The surface that the binder covers on microcin J25-processing protein McjB C-terminal domain-containing protein, from Bacillales, is assembled from helices, strands and the loops between them. It mixes aromatic and aliphatic side chains with acidic and basic ones. The binder is a helical miniprotein of 93 residues.

Target sequence: MKLLKRIKSFLFINNTTKLLFLEAYLFLAWARFIKSKKFSKVASFLGTQMGETTLSLDKANYKVLRDISQSVHIMSKYTFWESMCLVRAIAAMKMLERRNIESTIYLGTAKDEAGKLIAHAWTRSGPFYITGAEEMDRFVIVSKFAKRIERK

Starting binder: MSEEAKKLFKLLREFEDSYSKAKTPQQAKKRLEKYLSKGIFLAWEAYDKGISKEEMEKFLDAFEKFLEKEGYKEELKVIKSFKKRFEEYYKKQ

Backbone model:
């Protein structure tokens, strides 16, 4: 895909979508920075360890959830670094948190065809899987983190 | 049948196939959760593209019937809430 074609596509989308893409890019960058730190520090930002948020619908607009999921997916293709599953999951969680929407990040493991241990991360809000859903059924959950919104 | 409805029922067929091939109850539940999420997003997109109330109801009813048959109480509440929400959306048209 040529850079000029990408620039033209960005210029013709509406302003609300442009702001969402910028937000996703910035949180992907932030998540990449946070991922480079020791996991014990990263875990404190993910939420309550071994906690899980409800499956019930929250007040969030389904459009907002879809738009966040799509923006993280699309913008992860335009970063200078490879946006791994954990980077995408953290970025989505932060975008949801800014909107007072709770979420759960899951970390799972599986073995590939060669028997090598592999890992995956995915994010859920209510009944919606925001990132990482396509492959999550291959993995056994080894950790989860609930990002809850503080009560009034 | 509209193009949007074809996409929804294709997803439903893919779900039923994937679910039936699950090796453990835990895998089956994760496949259910994946397809429930995809189905709700796709239904919302179909609504935006003008799918009829009747076609939307057929899709949601089929998913609801599956959840009832398999005993997924929490997921059933999600579908019922979603059906109520779409009834409100169609009234505003």

All structures here are computed, and every effect on binding reflects how a structure prediction model rates the interface rather than any measurement. Each variant is built on the running best and compared with it. At first this is the starting design, which the model cannot place on the target with confidence.

## Ser37Asn

The swap Ser37Asn, in the binder's second helix, scores below the starting design. Asparagine is larger than serine and generally a poor helix former, but neither design has a reliable placement, so no contact explains the decline. Ser37 stays.

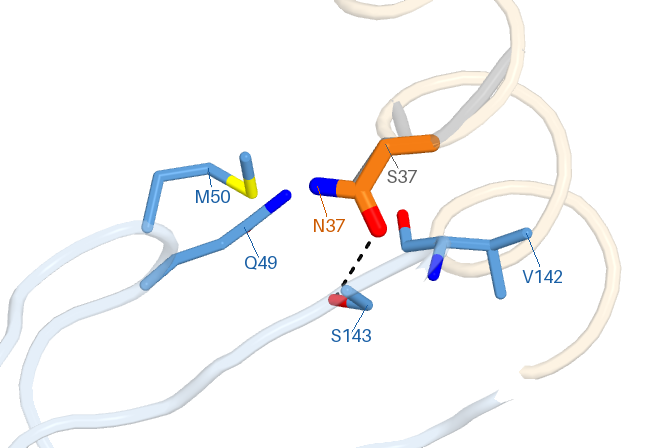
Ser37Asn near target Gln49, Met50, Val142 and Ser143, with the old binder laid onto the new pose, the old side chain gray, the new one orange and target residues blue. Dashes in these pictures mark polar contacts in a single prediction; only those that persist from model to model count as bonds in the text.

## Glu33Ile and Ile40Tyr

Together, Glu33Ile and Ile40Tyr are predicted to be deleterious. The second helix loses a charge at one position and gains an aromatic ring at another. The binding geometry is uncertain before and after, and the loss cannot be assigned to either swap. Both are dropped.

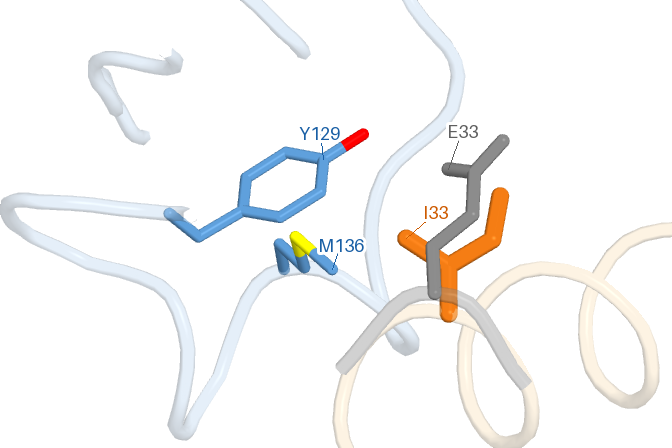
Glu33Ile beside target Tyr129 and Met136.

## Lys34Asn and Glu75Ile

A variant pairing Lys34Asn in the second helix with Glu75Ile in the fourth scores below the starting design. Both swaps remove charged residues that suit helices, which might matter to the fold, but there are no dependable contacts to interpret. Neither is kept.

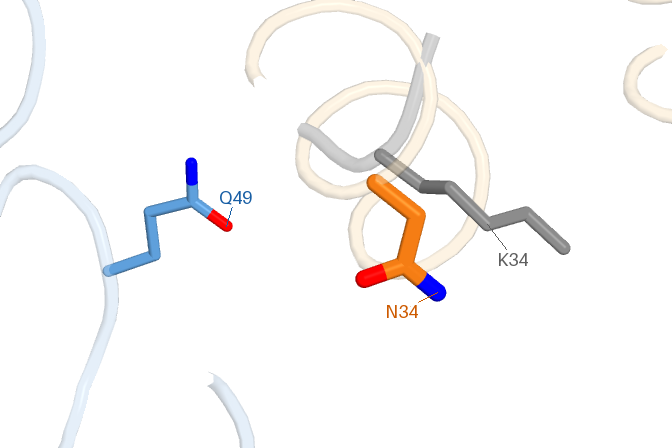
Lys34Asn near target Gln49, with the old binder laid onto the new pose.

## Glu33Phe

On its own, Glu33Phe is predicted to be deleterious. The binder still lacks a well-defined position, so the cause is unclear. Neither variant with a hydrophobic residue at position 33 has helped, and the starting design remains the running best.

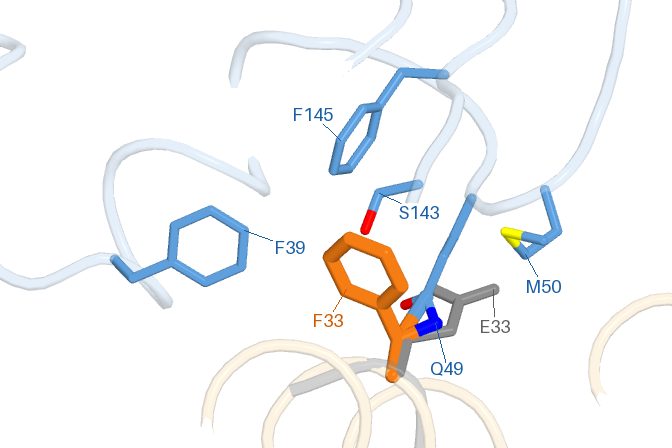
Glu33Phe near target Phe39, Met50 and Phe145, with the old binder superimposed on the new pose.

## Trp44Tyr

With Trp44Tyr, farther along the second helix, the design scores far above the start. The model now places the binder confidently, with Tyr44 resting against Tyr62 on a target helix. A plausible inference is that tryptophan's fused rings are too bulky here, while a smaller side chain lets the helix settle onto the surface. This variant becomes the running best.

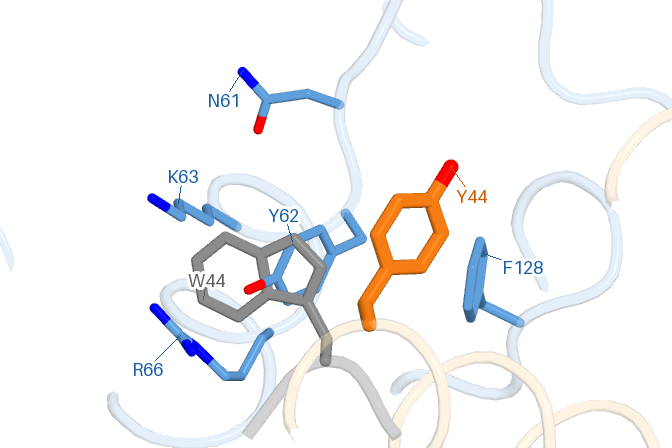
Trp44Tyr with target Asn61, Tyr62, Lys63, Arg66 and Phe128.

## Phe41Ala and Asp48Val

The combination of Phe41Ala and Asp48Val is predicted to be strongly deleterious. In the running best, binder Phe41 lies against target Leu65, Arg66 and Phe128, while binder Asp48 hydrogen-bonds to target Tyr62. Alanine cannot fill the space of a ring, valine cannot make that bond, and the variant has no reliable placement. Either loss could be responsible, and both swaps are discarded.

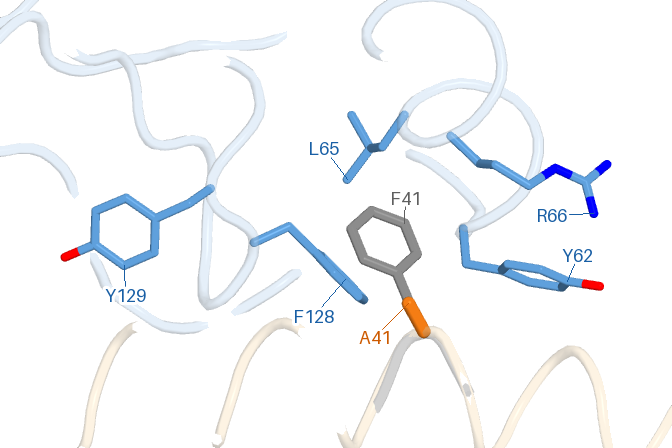
Phe41Ala among target Leu65, Arg66 and Phe128, with the variant laid onto the earlier design's pose.

## Tyr44Arg and Tyr89Glu

Introducing Tyr44Arg with Tyr89Glu gives a variant that scores above the running best. Binder Arg44 keeps the contact with target Tyr62, so an aromatic ring appears unnecessary at this position. Position 89, in the fourth helix, has no persistent contact with the target as either tyrosine or glutamate.

Elsewhere, binder Asp48 loses its hydrogen bond to target Tyr62, and binder Phe82 loses contact with target Pro127. The contacts therefore do not explain the gain, and neither swap can be credited alone. Both are carried forward.

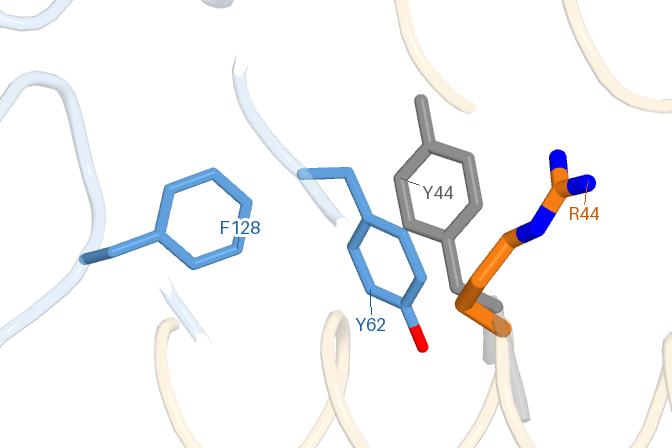
Tyr44Arg beside target Tyr62 and Phe128.

## Gln27Val

Gln27Val, early in the second helix, is predicted to be neutral. The glutamine lies against target Asp137 and hydrogen-bonds to its backbone, whereas the shorter, nonpolar valine only grazes that residue. The bond seems dispensable, perhaps because water can take its place. The running best keeps Gln27.

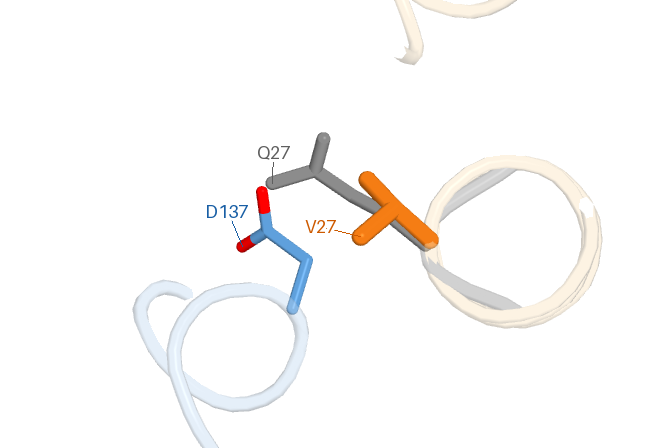
Gln27Val next to target Asp137.

## Arg85Gln

In the fourth helix, Arg85Gln scores about level with the running best. The arginine hydrogen-bonds to the backbone of target Leu57 and leans on target Lys59. The glutamine instead meets target Tyr62, both touching it and hydrogen-bonding to it. One set of contacts may simply compensate for the other, and Arg85 is retained.

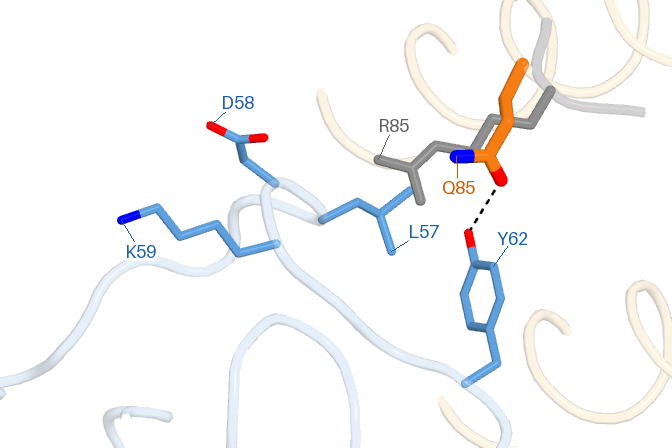
Arg85Gln with target Leu57, Asp58, Lys59 and Tyr62.

## Glu33Phe and Lys34Met

When Glu33Phe is combined with Lys34Met, the variant scores far below the running best. Binder Glu33 normally sits against target Tyr129 and hydrogen-bonds to it. Binder Lys34 runs along target Ala133 and Glu134 and forms a salt bridge with target Asp137.

The nonpolar replacements can supply neither polar interaction, and the model no longer docks the binder with confidence. This suggests that the patch favors polar partners. Glu33Phe was also unfavorable alone, but in a different background, so the share of each swap here is unknown. Neither is adopted.

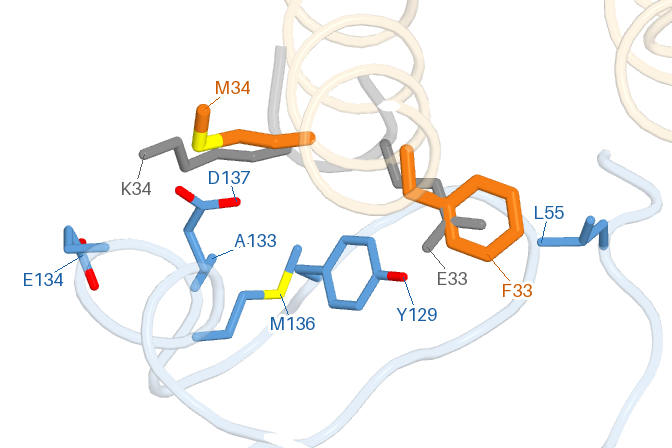
Lys34Met and Glu33Phe with target Tyr129, Ala133, Glu134 and Asp137.

## Phe41Tyr

The single swap Phe41Tyr is predicted to be strongly deleterious. It adds only a hydroxyl to the ring that nestles against target Leu65, Arg66 and Phe128, yet the binder's placement becomes uncertain. The site may have no room for that group, or may bury it without a hydrogen-bond partner. Unlike the earlier paired swap, this variant isolates position 41 as sensitive. Phe41 stays.

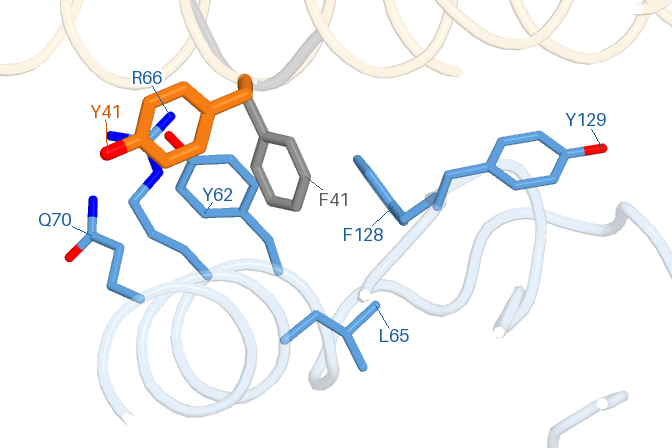
Phe41Tyr near target Leu65, Arg66, Gln70 and Phe128, with the variant superimposed on the earlier design's pose.

## Glu74Arg

Glu74Arg, a charge reversal in the fourth helix, scores far below the running best and is set aside. The glutamate merely brushes target Leu55, but with arginine no convincing complex emerges. So slight a contact does not explain so large a drop. The glutamate may instead support the binder's own local structure or charge balance.

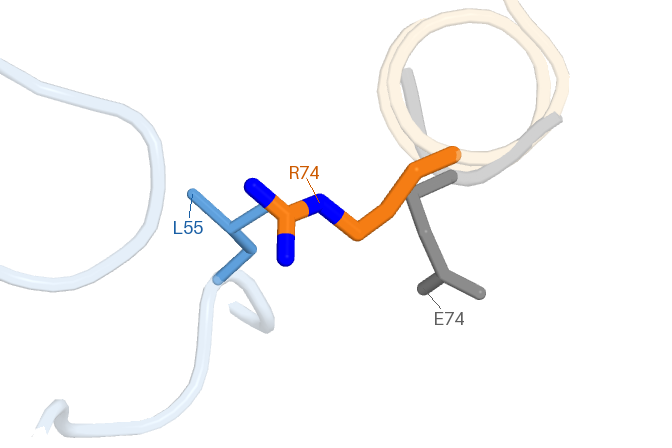
Glu74Arg beside target Leu55.

## Phe82Leu

Also in the fourth helix, Phe82Leu is predicted to be beneficial. Both side chains lie against Leu57 in a target loop, so the gain comes without a new partner. The smaller leucine may fit more comfortably between helix and loop while preserving the nonpolar contact. Leu82 joins Arg44 and Glu89 in the running best.

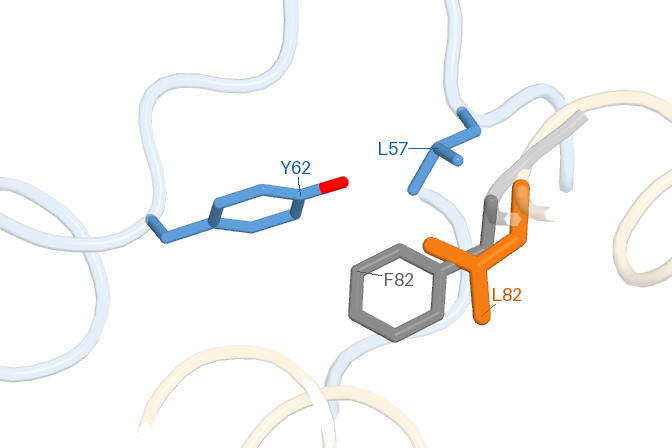
Phe82Leu with target Leu57 and Tyr62.

## Glu74Pro

The variant carrying Glu74Pro scores far below the running best. Again the glutamate makes only glancing contact with target Leu55, and again its replacement leaves the binder without a trustworthy placement. Proline can distort a helix, but arginine generally suits helices and also fares badly here. Loss of the glutamate itself is the simpler inference, although the target contacts do not show why it matters. Glu74 remains.

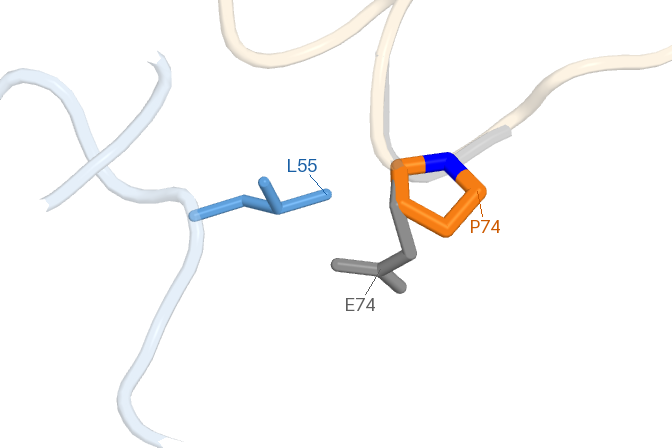
Glu74Pro near target Leu55, with the variant laid onto the earlier design's pose.

## Lys30Leu

For Lys30Leu, in the second helix, the predicted effect is neutral. The lysine stretches across target Trp122, Met136, Asp137 and Ile141 and hydrogen-bonds to the backbone of target Phe139. Leucine reaches only Met136 and Asp137, while binder Phe41 gains a contact with target Tyr62. The remaining packing may suffice, or the new contact may offset the losses. Lys30 is kept.

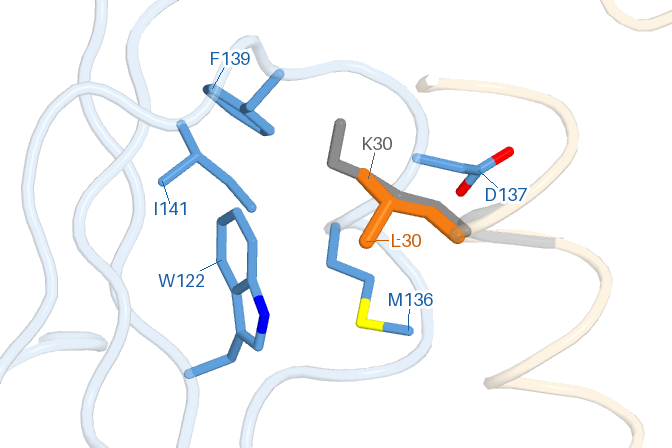
Lys30Leu among target Trp122, Met136, Asp137, Phe139 and Ile141.

## Arg44Glu

Reversing a charge with Arg44Glu leaves the design scoring about the same as the running best. Glutamate rests against target Tyr62, as arginine does. Binder Asp48 gains a salt bridge with target Lys63, and binder Lys34 loses its bridge to target Asp137. The hydrogen bond from binder Gln27 shifts from the backbone of that aspartate to its side chain. Position 44 thus appears to depend more on fit than on charge. The swap is not carried forward.

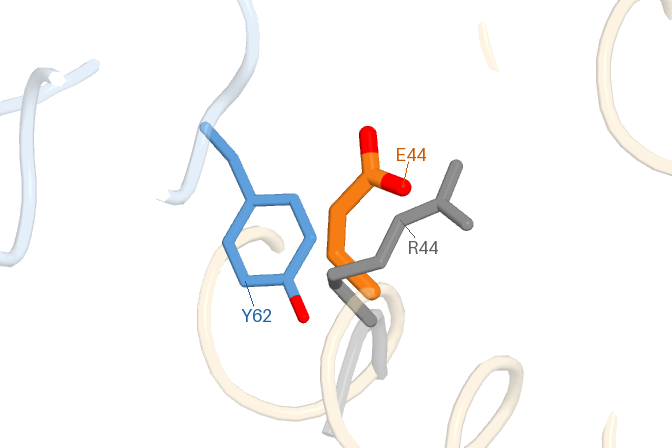
Arg44Glu against target Tyr62.

## The resulting design

The best design overall is the Phe82Leu variant, which differs from the start by Trp44Arg, Phe82Leu and Tyr89Glu. It scores far above the starting design, and its interface is predicted with confidence.

Final binder: MSEEAKKLFKLLREFEDSYSKAKTPQQAKKRLEKYLSKGIFLAREAYDKGISKEEMEKFLDAFEKFLEKEGYKEELKVIKSLKKRFEEEYKKQ

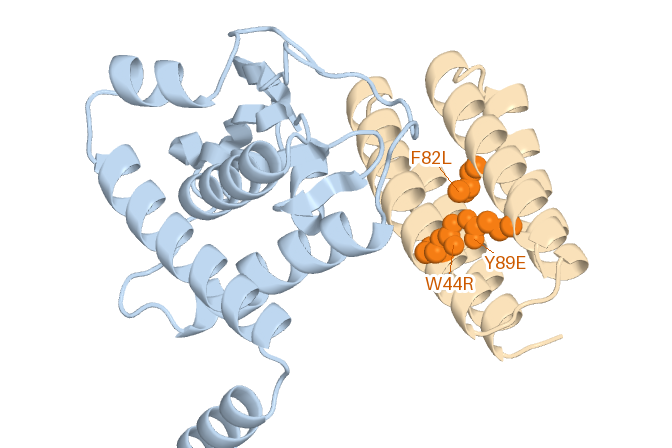
The whole final complex, with the target pale blue, the binder pale orange and the side chains that differ from the start shown as orange spheres.

## What the target wants from a binder

The predictions favor a second helix that is nonpolar where it meets the target's hydrophobic patch and polar where it meets the acidic one. Binder position 41 calls for phenylalanine against target Leu65, Arg66 and Phe128, with binder Ile40 alongside on target Pro127 and Phe128. Position 44 favors a side chain smaller than tryptophan that can lie against target Tyr62, and tyrosine, arginine and glutamate all do so.

Along the polar stretch, binder Glu33 and Ser37 hydrogen-bond to target Tyr129, the serine through the tyrosine's backbone. Binder Arg31 and Lys34 form salt bridges with target Asp137, as binder Lys38 does with target Glu134, though positions 31 and 38 are untested. In the fourth helix, leucine is preferred to phenylalanine at position 82, against target Leu57, and binder Val78 and Ser81 help cover the same loop. Positions 27, 30 and 85 each tolerate the swap tried, despite losing or exchanging hydrogen bonds.

The predictions argue against tryptophan at 44, tyrosine at 41, alanine at 41 together with valine at 48, and hydrophobic replacement of the Glu33 and Lys34 pair. They also favor keeping binder Glu74, which hardly meets the target yet tolerates neither arginine nor proline.